The target was a T9SS type A sorting domain-containing protein from Phnomibacter ginsenosidimutans, possibly a single domain of the full protein. Its site spanned several strands and adjoining loops, mixing hydrophobic, polar and charged side chains.

Target sequence: MFVLNCMLATGQQITYSIADAAGRILMTNKQAVQQGMSQVSVDVSRMPAGILYLQIQTQDGQRTVQKLMKQ

Starting antibody Fv: VH: EVQLVESGGGLVKPGGSLRLSCAASGFTITNDAMNWVRQAPGKGLEWVGRIMSKIFGYPTDYAAPVKGRFTISRDDSKNTLYLQMNSLKSEDTAVYYCTTTGRPEDEPSARDYWGQGTLVTVSS VL: QSVLTQPPSVSGAPGQRVTISCTGSSSNIGASYYVYWYQQLPGTAPKLIIYGNNKRPSGVPDRFSASKSGPSASLAITGLQAEDEADYYCQSLGRSPSTAVVFGTGTKVTVL

The two are predicted to dock like this:
């Protein structure tokens, strides 16, 4: 389980994608998130161990990328 | 027809530089991670590095033998991947392949595109 | 660099079954990473024949199959044919950014 902190100016749908170290997309998901500070839980339990790249894109044009280490 | 075509290989002396290109046709690379893989003559495959797609902000990772000497870049508007090779050593002599990985889908992509390779020879 | 160990060569007569082992460690195959298999015909670029441990891309004959158990993977070719004579590489992921993609040492398949 991995938790993302989001700060959004409006309630909106976000899109997030996860890729492995070779760049292979493992999942893409959309989730509605409330205005303001919110937490988004991402279940990585069935994903490979090692480095994962998480990308989040908001409808209002914000984009963030995080490198994760999964055991 | 889908193709990846590498170019820019050749003979270069140790300490020299070379820039490889990989032009894609029949598909656009914008949503794909791209990798460089090399194969020394008579030897096996060796991963060189990878650049992620635009949605990930183009982060790169490199194999230890080349980190700090090689730089991967891409120009999605030209549908082209690049490898800048500096401070070349004899152990960099190989055929260099570009290849795709990672598609944003509900299931893993079964397609895997490779170029024909371009030979880089590092010799005095 | 981490390597996946494969036998240097295997051989079989036409119609026979051959298997190719690919042995890694807890830092790659044993850490639940997916295993891929590539065929490289003489003078050509590699071609993906197995992805996701045991799945075949469209156009790959069902006489190619693969499995994974712990730190080891295996490719099987049944009904061996002359055109199967090639080098075969397994591929997995590694734990470090500098070893993010790991290839096996390669196996030459000879058809007798």
């Amino acid at each position: 389980m991995f938790v993302l902190n989001c700060m959004l100016a409006t309630g909106q749908q976000i899109t997030y994608s996860i890729a492995d170290a070779a760049g292979r997309i493992l999942m893409t998901n959309k989730q509605a998130v409330q205005q303001g500070m919110s937490q988004v839980s991402v279940d990585v339990s069935r994903m490979p161990a090692g480095i994962l790249y998480l990308q989040i894109q908001t409808q209002d044009g914000q984009r963030t990328v995080q490198k994760l280490m999964k055991q | 027809e889908v193709q990846l075509v590498e170019s820019g290989g050749g003979l270069v002396k140790p300490g020299g530089s070379l820039r490889l290109s990989c032009a894609a046709s029949g598909f656009t690379i914008t949503n794909d991670a791209m990798n460089w893989v090399r194969q020394a003559p008579g030897k096996g495959l060796e991963w060189v590095g990878r650049i992620m797609s635009k949605i990930f902000g183009y982060p790169t990772d490199y194999a230890a033998p080349v980190k700090g000497r090689f730089t991967i870049s891409r120009d999605d508007s030209k549908n082209t991947l690049y490898l800048q090779m500096n401070s070349l050593k004899s152990e960099d002599t190989a055929v260099y392949y570009c290849t795709t990985t990672g598609r944003p889908e509900d299931e893993p992509s079964a397609r895997d595109y490779w170029g024909q390779g371009t030979l880089v020879t590092v010799s005095s | 660099q981490s390597v996946l160990t494969q036998p240097p060569s295997v051989s079989g007569a036409p119609g026979q079954r051959v298997t190719i082992s690919c042995t890694g460690s807890s830092s790659n195959i044993g850490a639940s990473y997916y295993v891929y298999w590539y065929q490289q015909l003489p003078g050509t670029a590699p071609k993906l024949i197995i992805y996701g441990n045991n799945k075949r891309p469209s156009g790959v004959p069902d006489r190619f199959s693969a499995s994974k158990s712990g730190p080891s993977a295996s490719l099987a070719i049944t009904g061996l044919q002359a055109e199967d004579e090639a080098d075969y590489y397994c591929q997995s992921l590694g734990r470090s950014p500098s070893t993010a993609v790991v290839f096996g040492t390669g196996t030459k398949v000879t058809v007798l």

Binder residues carry the prefix VH or VL and are numbered sequentially along each chain; unprefixed residues are the target's. All structures and binding outcomes here came from computation, not experiment. Each step modified the incumbent, the best design up to that point.

Step 1 made the substitution VH R103D in CDR-H3. The starting design had no reliable pose, so the arginine had no assignable contacts. The variant was expected to be a stronger binder and became the incumbent. The aspartate only grazed I25, which explained little, though removing a positive charge may have suited a surface bearing R24 and other basic residues.

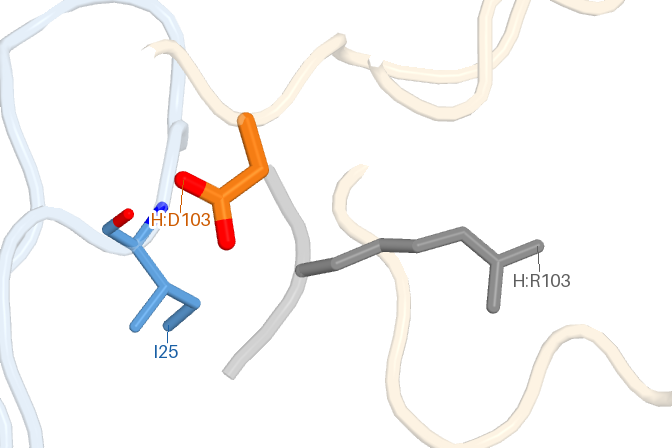
VH R103D near I25, with the old binder laid onto the new pose, the old side chain gray, the new one orange and target residues blue. The close-ups each come from a single predicted structure, whose polar contacts are dashed; the text counts only contacts that most of the models share.

In step 2, VL Y34W replaced a CDR-L1 tyrosine that brushed R46 and P48. The result was expected to bind more strongly and was kept. Tryptophan packed against L26 and P48, its larger ring probably covering this hydrophobic patch better. Hydrogen bonds also formed from VH N35 to the A22 backbone and between the backbones of VL S32 and A49. VH D103 settled against I25, while some packing on S17, R24 and P48 was lost elsewhere.

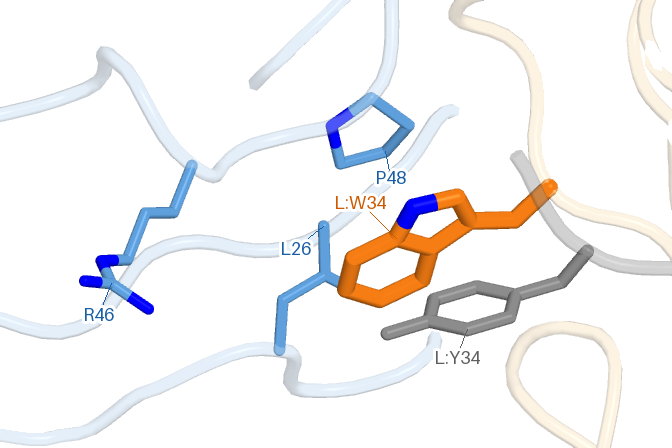
VL Y34W with L26, R46 and P48.

Step 3 tested VH F56L in CDR-H2, where phenylalanine lay against A19, I25, Y53 and Q55. A much weaker binder was expected, and the incumbent stayed. Leucine retained only Q55, and VH D103 lost its packing on I25. Hydrophobicity alone was apparently insufficient: a broad, flat ring seemed necessary to span these strand residues.

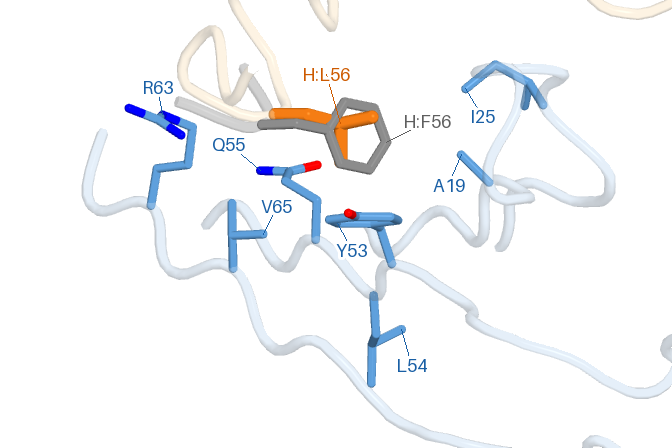
VH F56L with A19, I25, Y53 and Q55.

Step 4 combined VH I55A with VL S32G/Y33S. The isoleucine had rested on Q55, and both VL residues on A49, with VL S32 also bonded to it backbone to backbone. Expected to be a stronger binder, this design took over. VH A55 still touched Q55, and its backbone hydrogen-bonded to R63. VL G32 preserved the backbone bond and VL S33 added a hydrogen bond to the A49 backbone, although VL P97 eased off I51. Smaller side chains may have let the loops approach more closely, but no substitution could be credited individually.

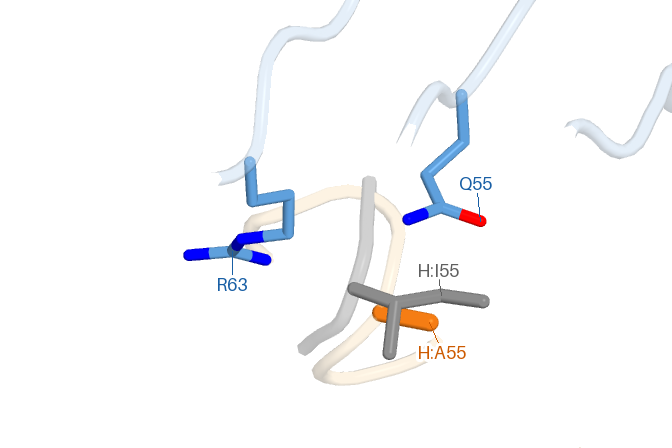
VH I55A with Q55 and R63.

VH N35F/F56V/G57F and VL P97K made up step 5. VH N35 had bonded to the A22 backbone, VH F56 had covered its patch around Y53, VH G57 had no lasting contact, and VL P97 had skimmed I51 and K67. The variant was expected to be a far weaker binder and was dropped. The pose shifted, with VH F35 on A22, VH V56 on Y53 and V65, and neither VH F57 nor VL K97 steadily engaged. Hydrogen bonds from VH R50 and VH D61 to Y53 disappeared. Losing the VH F56 ring was a plausible contributor, given step 3.

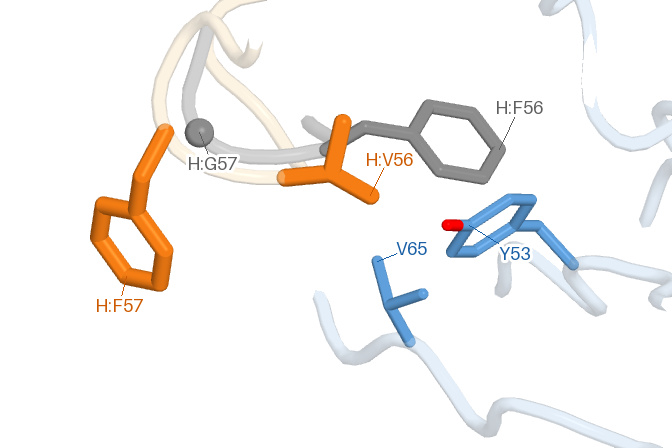
VH F56V/G57F with Y53 and V65, the old binder laid onto the new pose.

Step 6 introduced VH P104L, replacing a CDR-H3 proline in light contact with R24 and I25. Binding was expected to be much weaker, so the proline stayed. No dependable pose emerged to explain this; in these surroundings, the loop may have relied on proline's rigidity.

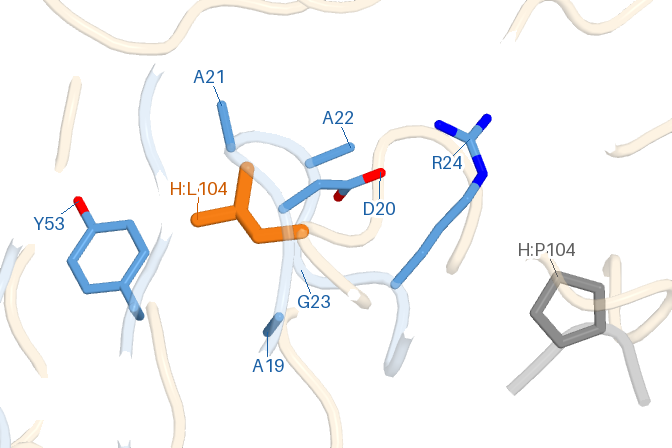
VH P104L near A19 to R24 and Y53, the variant laid onto the earlier design's pose.

Step 7, VH M52V, changed a CDR-H2 methionine that packed against G23 and Y53. This design was expected to be a much weaker binder and was discarded. Valine made no persistent contact, and new interactions elsewhere with S17, Y53 and the K70 backbone did not compensate. The short, branched side chain probably could not reach the surface left open by G23.

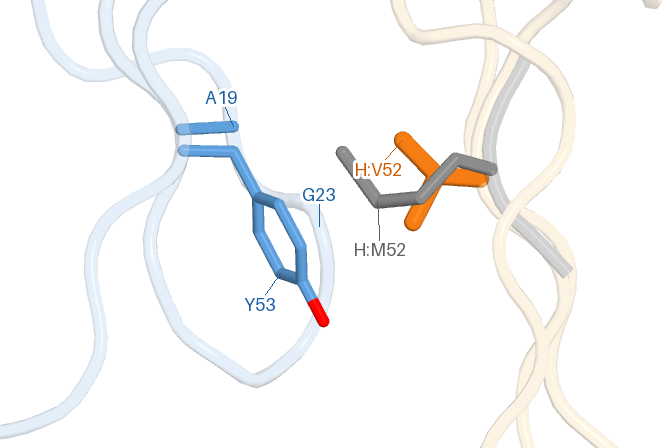
VH M52V with A19, G23 and Y53.

Step 8 applied VH N35L/T101A/P104L/D112E. Beforehand, VH N35 bonded to the A22 backbone, VH T101 lay on A22, G23 and R24, VH P104 grazed R24 and I25, and VH D112 had no regular partner. The combination was expected to be a stronger binder and became the incumbent. VH L104 formed a backbone-to-backbone hydrogen bond with I25 and packed on L26, while VH E105 gained packing on M27 and a bond to the T28 backbone. VH A101 stayed on G23 and R24, and VH L35 and VH E112 lightly touched A22 and R24, respectively. VL A100 reached A21, but VH R50 lost its bond to Y53.

Unlike proline, leucine has a backbone NH, which may have helped CDR-H3 pair with the target strand. Since VH P104L alone had fared badly, any benefit apparently depended on the accompanying substitutions.

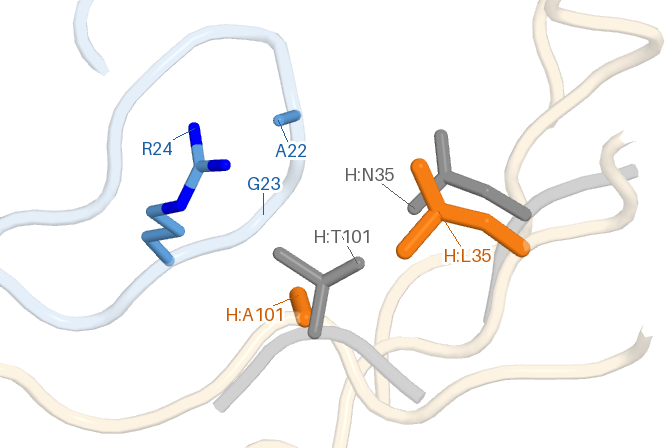
VH N35L/T101A with A22, G23 and R24.

Step 9 paired VH R50Q with VL S33L/R95A. VH R50 had bonded to the A21 backbone and packed on A22, VL S33 had bonded to the A49 backbone, and VL R95 had lain along M69 while bonding to Q71. A weaker binder was expected, and the set was rejected. VH Q50 kept the A21 bond, but VL L33 merely packed on A49 and VL A95 scarcely reached M69. The lost hydrogen bonds and packing may have outweighed gains that included a salt bridge from VH E112 to R24.

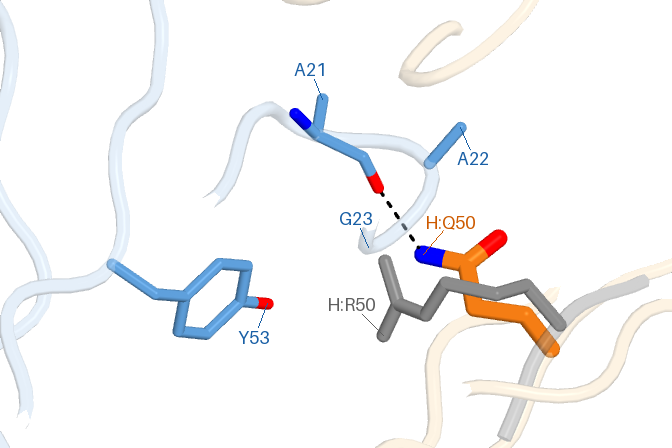
VH R50Q with A21, A22, G23 and Y53.

Step 10 brought together VH F56K/G102W and VL S33K/R95L. The original residues had supplied, respectively, the ring against Y53 and its neighbours, a backbone bond with I25, the bond to A49, and the contacts with M69 and Q71. The variant was expected to bind far more weakly and was set aside. It had no reliable pose, leaving the cause uncertain. Lysine on a largely hydrophobic patch and tryptophan at a close backbone contact were both plausible liabilities.

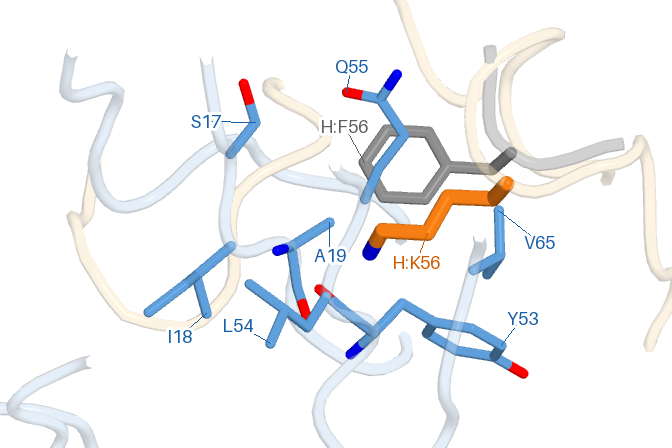
VH F56K near A19, Y53, Q55 and V65, the variant laid onto the earlier design's pose.

In step 11 the substitutions were VH L35N/A101G and VL R95L/T99D. VH L35 had brushed A22, VH A101 had rested on G23 and R24, VL R95 had engaged M69 and Q71, and VL T99 had no stable contact. This was expected to be a comparable binder, so the incumbent remained. VH N35 restored the bond to the A22 backbone, VH G101 skimmed A22 to R24, VL L95 skimmed G50, I51 and M69, and VL D99 stayed unengaged. Gains and losses possibly cancelled, and the Q71 bond appeared dispensable in this combination.

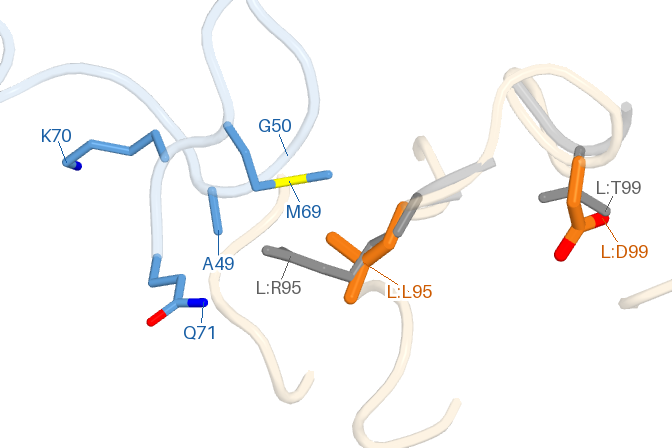
VL R95L/T99D with G50, M69 and Q71.

Step 12 tried VH F56I/D103I with VL S33R, at positions that had packed around Y53, packed on I25 and bonded to the A49 backbone, respectively. The design was expected to be a far weaker binder and was not kept. Without a trustworthy pose the cause could not be isolated, though the result fitted the earlier losses on removing the VH F56 ring.

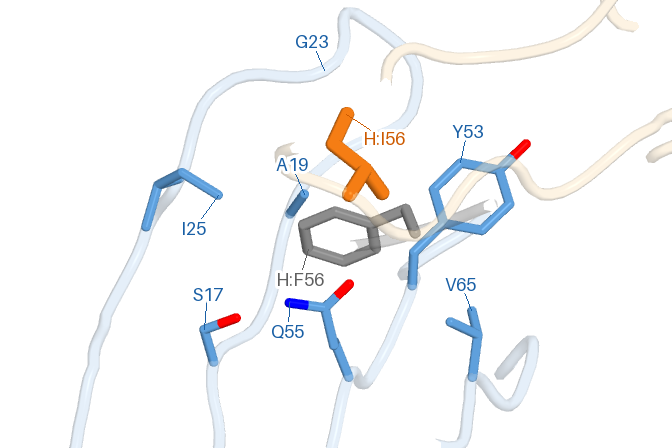
VH F56I with A19, I25, Y53 and Q55.

Step 13 joined VH R50H/F56Y/L104I to VL G32P. VH R50 had contacted A21 and A22, VH F56 its usual patch, VH L104 both I25 and L26, and VL G32 the A49 backbone. Much weaker binding was expected, and the incumbent held. VH H50 bonded to the A21 backbone and Y53, and VH Y56 retained the ring's contacts while adding L54. However, VH I104 only grazed I25, VL P32 lost steady contact, and VL W34 came off M47. The loss of backbone bonds in both loops seemed the likelier cause, although a penalty from the tyrosine hydroxyl could not be excluded.

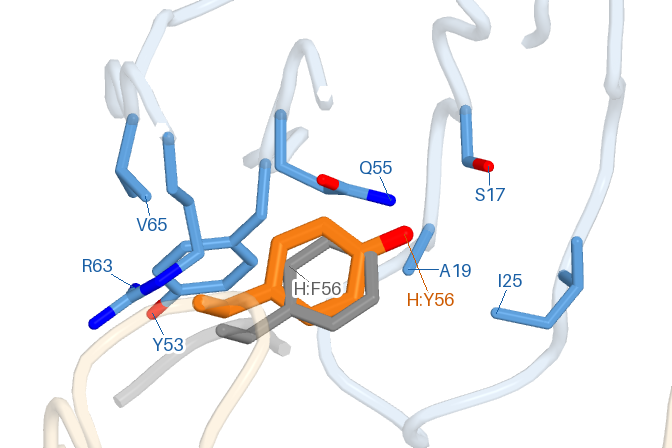
VH F56Y with A19, I25, Y53 and Q55.

Step 14 was VL P97G, at a CDR-L3 proline that lightly touched I51 and K67. It was expected to be neither a stronger nor a weaker binder and was not adopted. Glycine still brushed I51, suggesting that the proline ring contributed little.

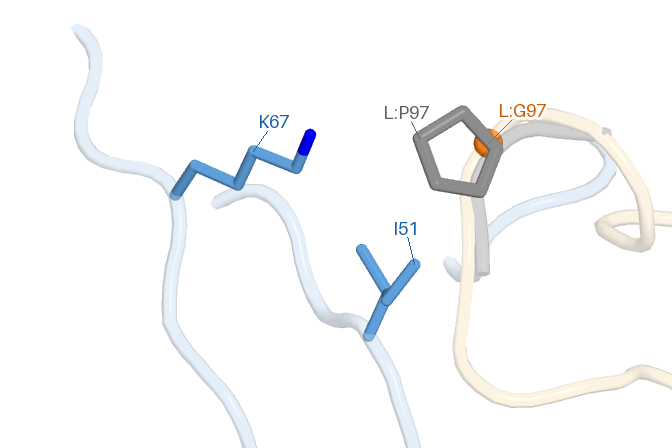
VL P97G with I51 and K67.

Step 15 made VH A101Q, where alanine sat against G23 and R24. The variant was expected to bind about as well as the incumbent, which was retained. Glutamine packed on R24 and hydrogen-bonded to it, but the G23 contact went, as did that of VL A100 with A21. The exchange was apparently even.

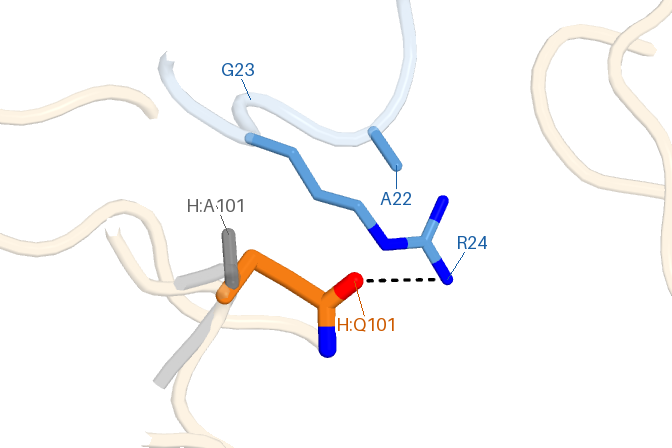
VH A101Q with A22, G23 and R24.

The best design overall came from step 8 and carried VH N35L/I55A/T101A/R103D/P104L/D112E and VL S32G/Y33S/Y34W. It had a confidently predicted interface and was expected to be a far stronger binder than the starting Fv.

Final sequence: VH: EVQLVESGGGLVKPGGSLRLSCAASGFTITNDAMLWVRQAPGKGLEWVGRIMSKAFGYPTDYAAPVKGRFTISRDDSKNTLYLQMNSLKSEDTAVYYCTTAGDLEDEPSAREYWGQGTLVTVSS VL: QSVLTQPPSVSGAPGQRVTISCTGSSSNIGAGSWVYWYQQLPGTAPKLIIYGNNKRPSGVPDRFSASKSGPSASLAITGLQAEDEADYYCQSLGRSPSTAVVFGTGTKVTVL

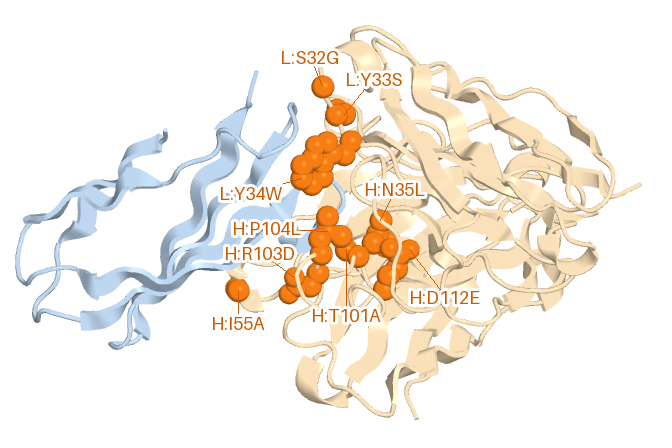
The final complex, with the target pale blue, the binder pale orange and side chains that differ from the start shown as orange spheres.

Overall, the predictions favored phenylalanine at VH 56 across A19, I25, Y53 and Q55, methionine at VH 52 reaching G23 and Y53, and tryptophan at VL 34 beside P48. They preferred aspartate to arginine at VH 103. Backbone bonding featured throughout: VH G102 and VH L104 paired with I25, VH E105 bonded to T28, small residues at VL 32 and VL 33 to A49, and VH R50 to A21. R24 took hydrogen bonds from VL Y38 and VL Q91. VH 101 and VL 97 tolerated the alternatives tried, as did VH 35 and VL 95 in one combination. The predictions argued against non-aromatic residues at VH 56, valine at VH 52, and VH P104L without its companion substitutions. Less certainly, since these were tested only in groups, they disfavored bulk at VH 102 or VL 33, isoleucine at VH 104 and proline at VL 32.